# Fitting a nanobody to a DUF3000 domain-containing protein

This site poses a problem of mixed chemistry: leucine, valine and aromatic side chains lie beside acidic ones, across helices and loops. A binder has to cover the greasy surface without stripping water from charges it cannot partner. The target is a DUF3000 domain-containing protein from Actinomycetes, possibly a single domain of it, and the binder is a nanobody. All structures and binding outcomes here are computer predictions, not measurements.

Target sequence: MPVDSEGDAFGRLILLHDPDGDDAWHGTLRLVAYIQADIDAALATDPLLPEVAWSWLVDALESRSEPFTALGGTVTSTSSVRYGDIAGPPRAHQLELRASWTAVTTDIRPHVEGFCEVLAYAAGLPPAGITQLEMRPGGSADKR

Starting nanobody: EVQLVESGGGLVQAGGSLRLSCVASGITISKASLAWYRQPPGNERDWVATIFGDITEYADSVKGRFTVSRDNAKNTLYLQMNSLEPEDTATYYCWDYTNMIWGQGTLVTVSS

Structure prediction before any mutation:
Amino acid sequence: MPVDSEGDAFGRLILLHDPDGDDAWHGTLRLVAYIQADIDAALATDPLLPEVAWSWLVDALESRSEPFTALGGTVTSTSSVRYGDIAGPPRAHQLELRASWTAVTTDIRPHVEGFCEVLAYAAGLPPAGITQLEMRPGGSADKR
Amino acid sequence: EVQLVESGGGLVQAGGSLRLSCVASGITISKASLAWYRQPPGNERDWVATIFGDITEYADSVKGRFTVSRDNAKNTLYLQMNSLEPEDTATYYCWDYTNMIWGQGTLVTVSS
Repeated sequence: MPVDSEGDAFGRLILLHDPDGDDAWHGTLRLVAYIQADIDAALATDPLLPEVAWSWLVDALESRSEPFTALGGTVTSTSSVRYGDIAGPPRAHQLELRASWTAVTTDIRPHVEGFCEVLAYAAGLPPAGITQLEMRPGGSADKR
Repeated sequence: EVQLVESGGGLVQAGGSLRLSCVASGITISKASLAWYRQPPGNERDWVATIFGDITEYADSVKGRFTVSRDNAKNTLYLQMNSLEPEDTATYYCWDYTNMIWGQGTLVTVSS
């Protein structure tokens, strides 16, 4: 690999609103995030990569001082092998972050900004990544 | 501008020791998530070691022989390599997960 490397990343952020609240959420406004990124084969072998990726999300949310609670999720590393006469490289590696957390206030903009920061890290590029925000029901946020 | 510059590579006999340095500029190493990778001649890049906060992990092939450490005052990441084997011959790269950048690499050659 050259000194610099780039990868594709996709992100989706969904806002869920239950005005009666939800015990599992500990609140009424839930953010559900999904990020998927192609990763270099060498990076895929680092057993701390999931912890690093999770720390991007935690740091992005905490640094904005907007309160949140009930954060949880998974980071998954996947390796795929192609067989037969199909186009593309024989091996592919992906990192997948799935997370959800509860907004304590109705100001969701800091949460959206934090999500976009994590997506940019996953893409390994300056902020111009692909972001799709889906609202269900309630609020609004940035989308691509 | 953010840069990582590796140094300390060279020729060493099997069983010897070598310490590699990765000097960072434009970033602060103290809490960065950093790793060492290596590329043997004619082969793909392999993961060697990662430091994440207070946690370190090593590839099985180097565990017990290599040690990662930081010097925050010099903004430098180190790789101490002991009991070197010919199979450790490679170009060694420093990687920064936060800024997604590689250093230029430093060549280590272990002779029998």

Residues are numbered sequentially along each chain, not by an antibody scheme. Each design is built on and compared with the best so far, called the reference.

## p.Tyr97Arg

What does arginine do at position 97 of CDR3? The predicted effect is strongly negative. Tyrosine lies against the target's Leu43, Leu49 and Val52 and hydrogen-bonds to Asp46, whereas the variant has no reliable pose. Arginine could pair with aspartate, but its charge probably suits the hydrophobic surroundings poorly.

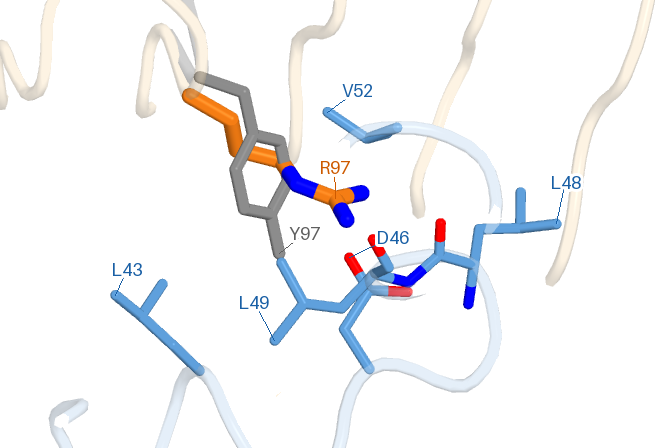
Substitution p.Tyr97Arg overlaid on the earlier pose near Leu43, Asp46 and Val52, with the old side chain gray, the new one orange and target residues blue. The close-ups each come from a single predicted structure, whose polar contacts are dashed; only those that persist from model to model count as bonds in the text.

## p.Thr98Tyr and p.Met100Leu

How do these CDR3 substitutions fare together? Their predicted effect is positive, and the design becomes the reference. Thr98 only grazes the target's Tyr121; tyrosine rests against it and Trp56 and hydrogen-bonds to Ser55 and Asp59. Leu100 keeps methionine's contact with target Gly124 and trades Trp56 for Tyr121.

The pose shifts, and binder Arg45 gains a salt bridge to target Asp40. Tyrosine's reach is a plausible explanation, though neither substitution is tested alone.

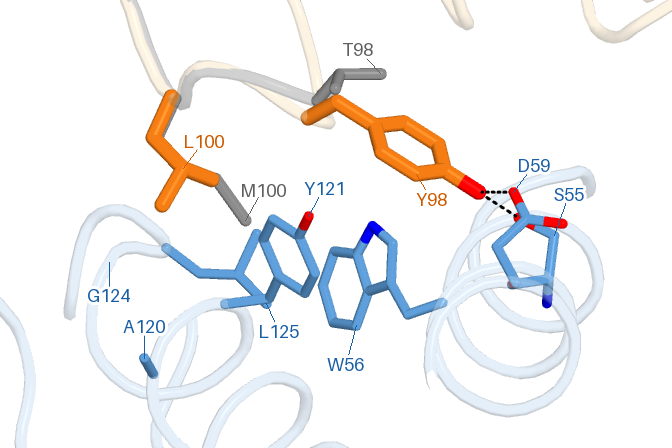
Substitutions p.Thr98Tyr and p.Met100Leu near target Ser55, Trp56, Asp59 and Tyr121, with the old binder overlaid on the new pose.

## p.Tyr97Phe and p.Leu100Phe

What follows from phenylalanine at both CDR3 positions? A large negative effect is predicted. Phe97 retains much of the hydrophobic packing but loses target Leu125 and, lacking a hydroxyl, the bond to Asp46. Phe100 meets target Tyr121 and Gly124 as leucine does. The missing bond is a likely cost, but the larger ring at 100 may contribute.

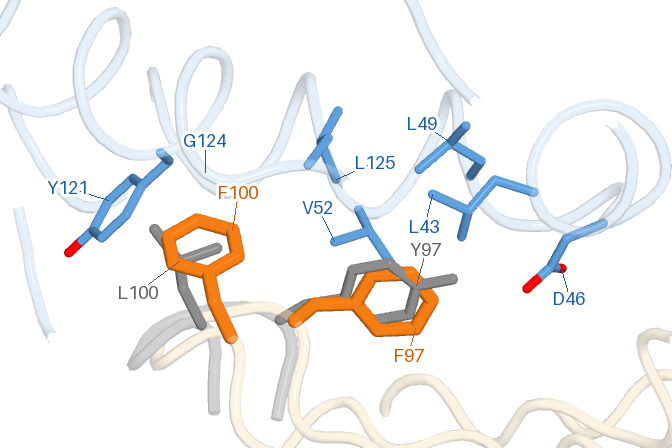
Substitutions p.Tyr97Phe and p.Leu100Phe beside target Asp46, Val52, Tyr121 and Gly124.

## p.Ile55Leu

Does moving a methyl branch in CDR2 matter? The predicted effect is neutral, so the reference stays. Both isomers touch the target's Leu48, which apparently accepts either shape.

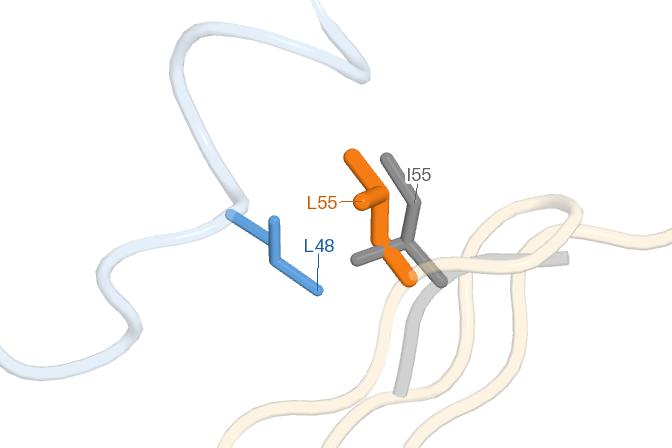
Substitution p.Ile55Leu next to target Leu48.

## p.Phe52Leu and p.Tyr97Trp

What about a smaller side chain in CDR2 and a larger one in CDR3? The predicted effect is about neutral, and neither is kept. Leu52 holds phenylalanine's contacts with target Glu51 and Val52 but loses Ser55. In a shifted pose, Trp97 preserves the bond to target Asp46, gains Ile39 and leaves Leu125. Like tyrosine, tryptophan combines a ring with a hydrogen-bond donor, which may explain the tolerance, although opposing effects could cancel.

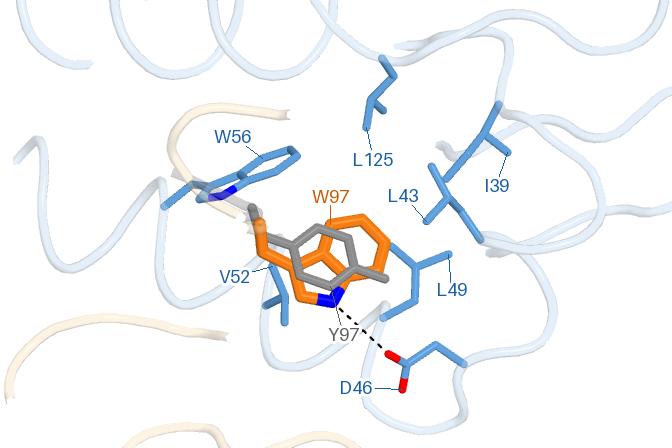
Substitution p.Tyr97Trp among target Ile39, Leu43, Asp46 and Val52.

## p.Phe52Asp and p.Tyr97Phe

How does aspartate at 52 combine with phenylalanine at 97? Here the predicted effect is negative. Binder Asp52 replaces a packing ring with a like charge near the target's Glu51. Phe97 loses target Asp46, Leu49 and Leu125, and binder Tyr98 loses a bond to Ser55. Repulsion and lost hydrogen bonding could both be responsible.

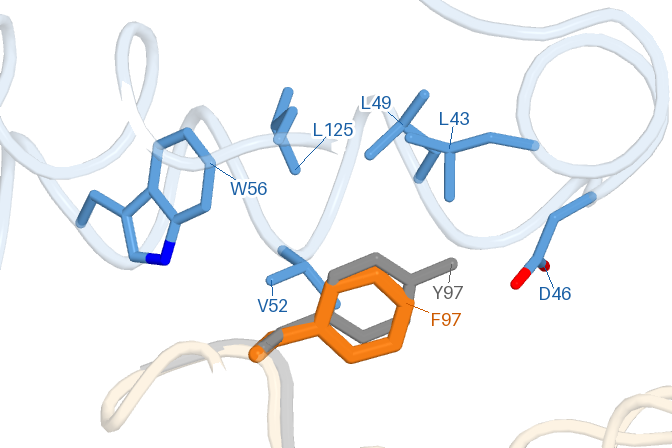
Substitution p.Tyr97Phe near target Leu43, Asp46 and Leu49.

## p.Asn99Ala

What happens when CDR3 position 99 is trimmed to alanine? The predicted effect is positive, and Ala99 enters the reference. Neither residue touches the target consistently, so contacts do not explain the gain. An influence on loop shape is possible.

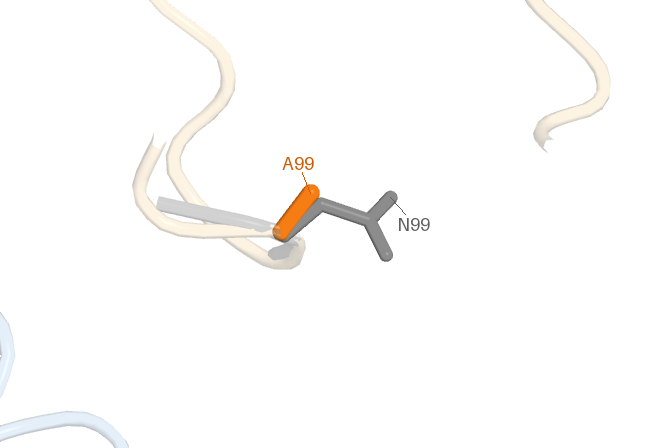
Substitution p.Asn99Ala, with no target residue close enough to draw.

## p.Glu57Asp and p.Tyr98Thr

What comes of shortening CDR2 position 57 and restoring threonine at 98? The prediction is a strongly negative effect. Asp57 touches target Pro47 and Leu48, just as glutamate does. Thr98, however, merely brushes Tyr121, giving up tyrosine's hydrogen bonds around Ser55, Trp56 and Asp59. That points to position 98 without isolating it.

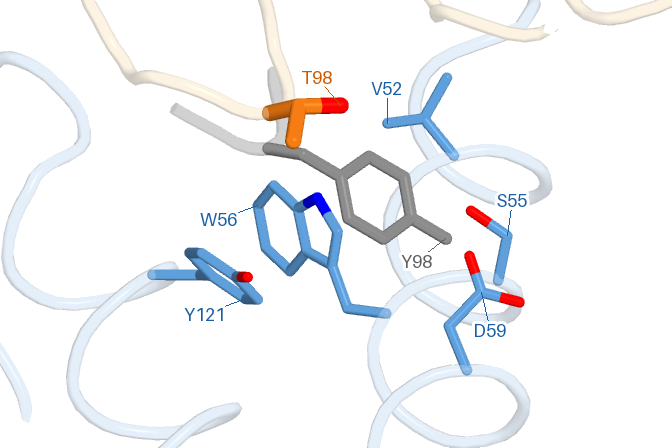
Substitution p.Tyr98Thr near target Ser55, Trp56, Asp59 and Tyr121.

## p.Thr50Arg and p.Tyr97Trp

How does arginine in CDR2 pair with tryptophan at 97? The predicted effect is sharply negative, with no dependable pose. In the reference, Thr50 and Tyr97 both hydrogen-bond to the target's Asp46. Since tryptophan is tolerated alongside Leu52, suspicion falls on arginine, which may be too long for threonine's place.

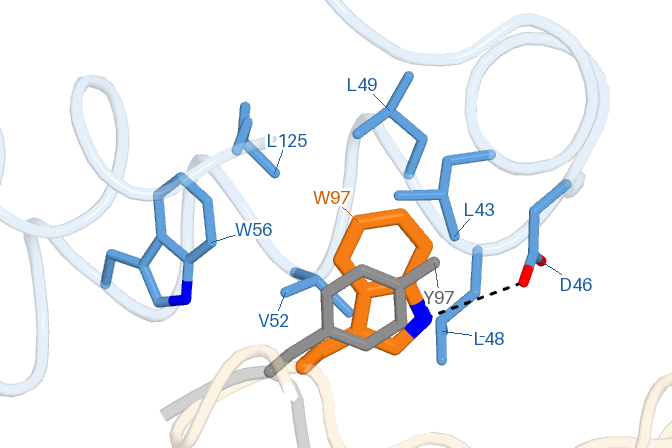
Substitution p.Tyr97Trp near target Leu43, Asp46 and Val52.

## p.Glu57Asp and p.Tyr97Lys

And aspartate at 57 with lysine at 97? Again a large negative effect is predicted. No trustworthy pose emerges, so new contacts cannot be read. Lysine, like arginine, puts a charge where tyrosine covers the target's leucines and valine, a probable mismatch, though Asp57 may share the cost.

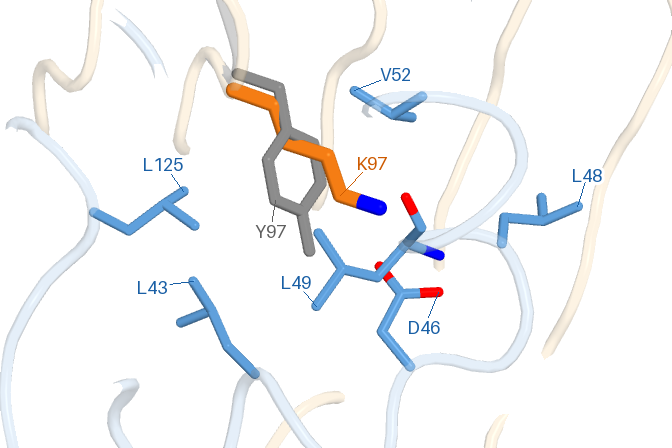
Substitution p.Tyr97Lys overlaid on the earlier pose near target Leu43, Asp46 and Leu49.

## p.Tyr97Asn

What does a small, neutral amide do at 97? On its own, it has a strongly negative predicted effect. Asn97 keeps target Val52 and a backbone hydrogen bond to Trp56, but loses Leu43, Leu49, Leu125 and the bond to Asp46. Polarity without tyrosine's length and ring seems insufficient.

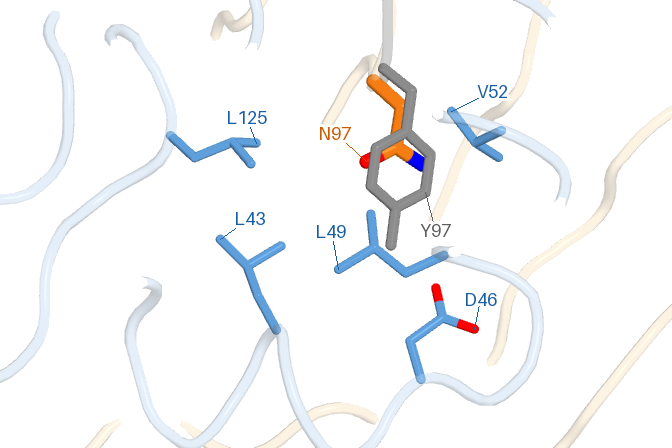
Substitution p.Tyr97Asn among target Leu43, Asp46, Val52 and Leu125.

## p.Ser33Ala, p.Ile55Leu and p.Thr56Ile

How do these substitutions in CDR1 and CDR2 combine? The predicted effect is positive, and all three join the reference. Ala33 keeps serine's contact with target Val52. Leu55 adds Glu51 to its Leu48 contact, and Ile56 skims Leu48 where threonine has no steady partner. The pose moves, and binder Tyr98 loses its bond to the Ser55 backbone.

Removing hydroxyls beside hydrophobic surface may help. Leu55 alone is neutral in an earlier reference, so the gain probably involves its companions.

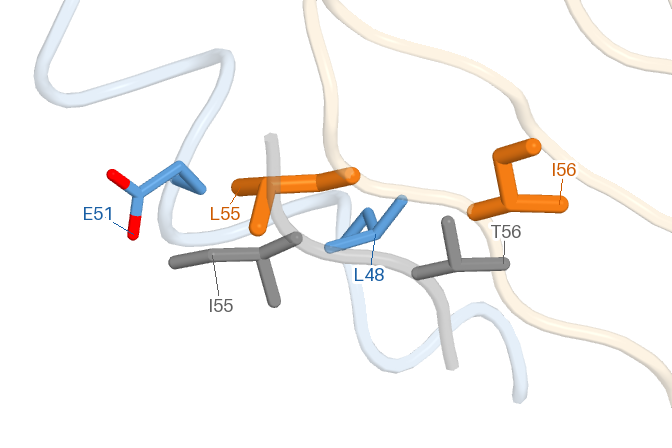
Substitutions p.Ile55Leu and p.Thr56Ile beside target Leu48 and Glu51.

## p.Ala35Asn and p.Glu57Ile

What if CDR1 gains an amide while CDR2 loses a charge? The predicted effect is heavily negative. Ala35 grazes target Asp46; asparagine also grazes Leu43. Ile57 retains glutamate's contacts with Pro47 and Leu48. More visibly, the pose shifts and framework Trp47 loses its hydrogen bond to target Asp46. Crowding by Asn35 is one possible cause.

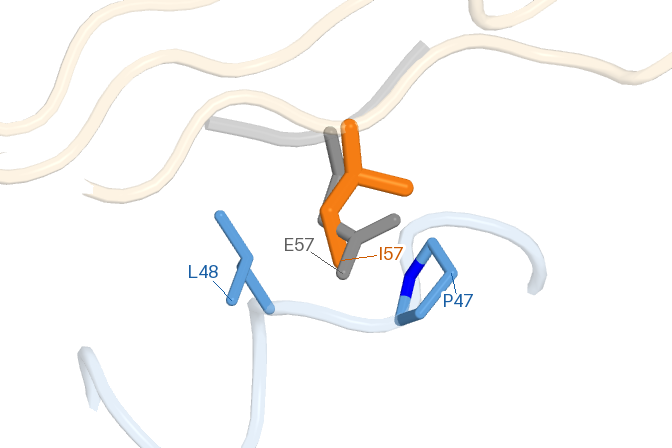
Substitution p.Glu57Ile next to target Pro47 and Leu48.

## p.Tyr98Ala and p.Leu100Asn

How does CDR3 fare with alanine at 98 and asparagine at 100? A strongly negative effect is predicted. Ala98 still touches target Tyr121 but loses Trp56 and the bonds to Ser55 and Asp59. Asn100 bonds to the Gly124 backbone while giving up Tyr121. The nanobody shifts, breaking the bond from its Trp47 to Asp46. The new polar contact apparently cannot repay these losses.

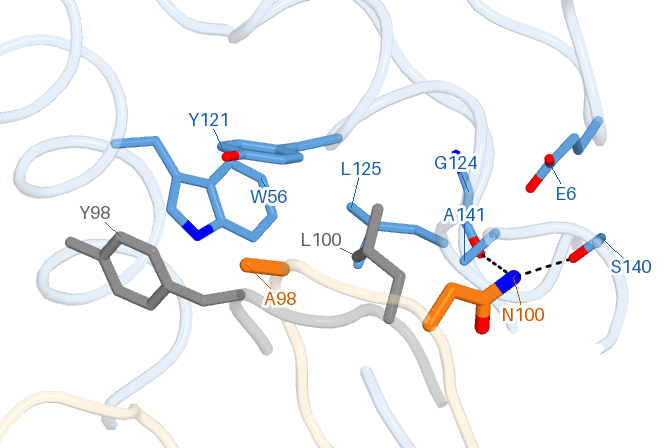
Substitutions p.Tyr98Ala and p.Leu100Asn near target Trp56, Tyr121 and Gly124.

## p.Ala33Tyr

What does an aromatic ring do at CDR1 position 33? Its predicted effect is negative, and large. Tyrosine adds target Ser55 to alanine's Val52 contact, and binder Tyr98 regains its bond to the Ser55 backbone. Yet the pose shifts and binder Leu55 leaves Glu51. Contacts alone do not explain the drop; since serine and alanine both fit, bulk is the likely problem.

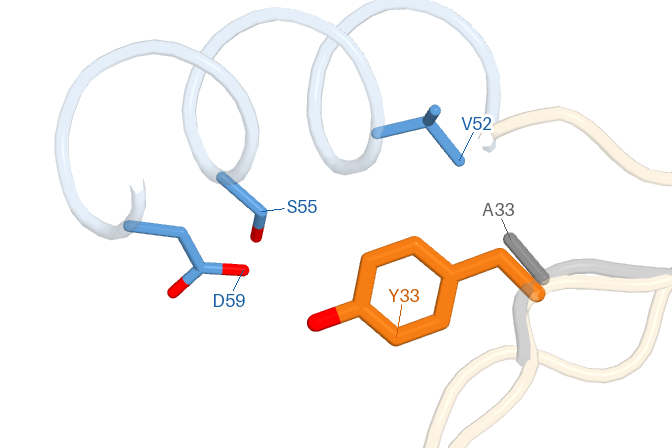
Substitution p.Ala33Tyr beside target Val52, Ser55 and Asp59.

## p.Thr50Val and p.Leu100Val

What results from valine at 50 and 100? The effect is predicted to be strongly negative. Valine resembles threonine in shape but cannot hydrogen-bond to target Asp46. In the shifted pose, binder Trp47 also loses that partner, although binder Tyr37 picks it up. Val100 keeps target Tyr121 and Gly124 and adds Leu125. The disturbance around Asp46 seems the likelier cost.

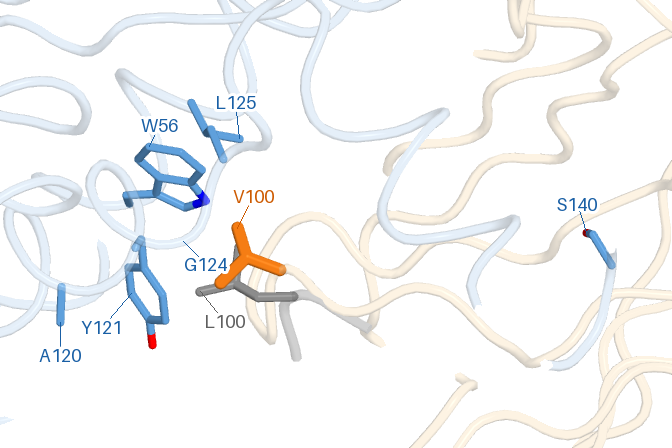
Substitution p.Leu100Val near target Tyr121, Gly124 and Leu125.

## p.Phe52Pro, p.Leu55Ile and p.Leu100Tyr

How do these CDR2 and CDR3 substitutions act together? They have a large negative predicted effect and leave the pose uncertain. In the reference, Phe52 covers target Glu51, Val52 and Ser55. Proline removes that ring and may distort CDR2, while Tyr100 may crowd target Gly124. Isoleucine at 55 serves in earlier references, making it a weaker suspect.

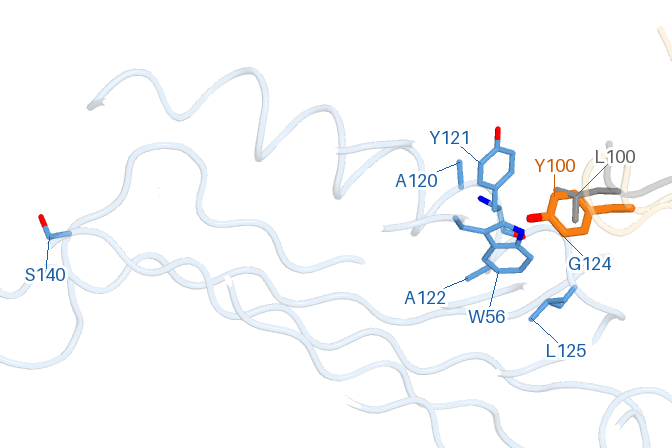
Substitution p.Leu100Tyr near target Trp56, Tyr121 and Gly124.

## p.Leu100Pro

What does proline do at 100? The predicted effect is negative. It keeps target Gly124 but loses Tyr121, and as the pose shifts, binder Tyr97 leaves Leu125 and binder Leu55 leaves Glu51. Shorter reach and a constrained backbone may both weaken the packing.

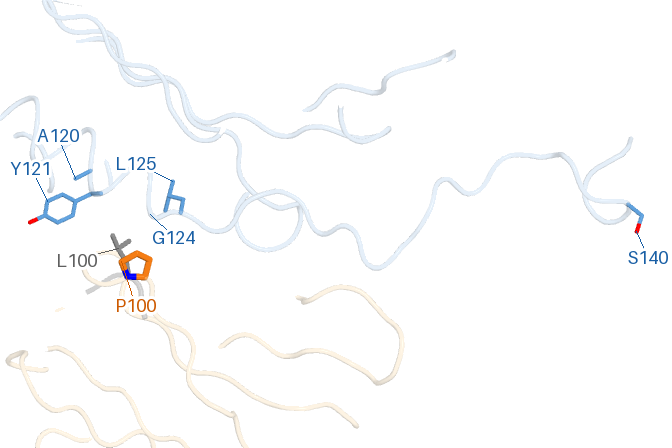
Substitution p.Leu100Pro near target Tyr121, Gly124 and Leu125.

## The overall result

The best design carries p.Ser33Ala, p.Ile55Leu, p.Thr56Ile, p.Thr98Tyr, p.Asn99Ala and p.Met100Leu. Relative to the start, the predicted effect is strongly positive, and the interface is modelled with confidence.

Final nanobody: EVQLVESGGGLVQAGGSLRLSCVASGITISKAALAWYRQPPGNERDWVATIFGDLIEYADSVKGRFTVSRDNAKNTLYLQMNSLEPEDTATYYCWDYYALIWGQGTLVTVSS

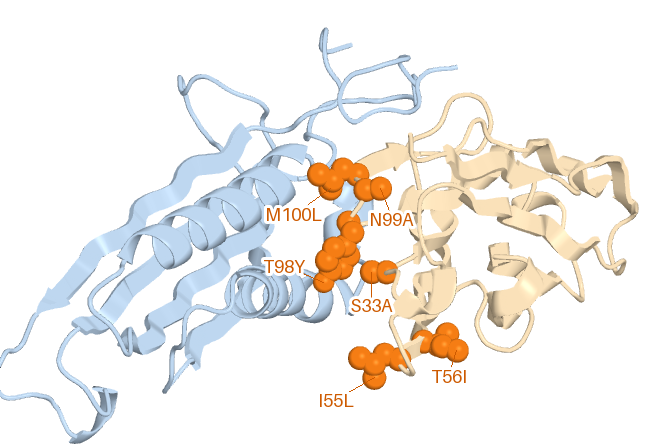
The final complex, with the target pale blue, the binder pale orange and side chains that differ from the start as orange spheres.

## What this target wants from a binder

The predictions favor hydrophobic packing combined with neutral hydrogen-bond donors around the target's Asp46, supplied by binder Trp47, Thr50 and Tyr97. Position 97 does best with a ring that also donates, covering target Leu43, Leu49 and Val52. Tyrosine at 98 is favored for reaching Ser55, Trp56, Asp59 and Tyr121, and leucine at 100 for lying against Tyr121 and Gly124.

Around this core, the models prefer small residues at binder positions 33 and 99 and hydrophobic ones at 52 and 55. Framework Arg45 adds a salt bridge to target Asp40.

They disfavor charged or short side chains at 97, bulk at 33 and proline at 100. On less direct evidence, from combined substitutions, they also argue against acid at 52, shrinking 98, and losing the donor at 50 or 97.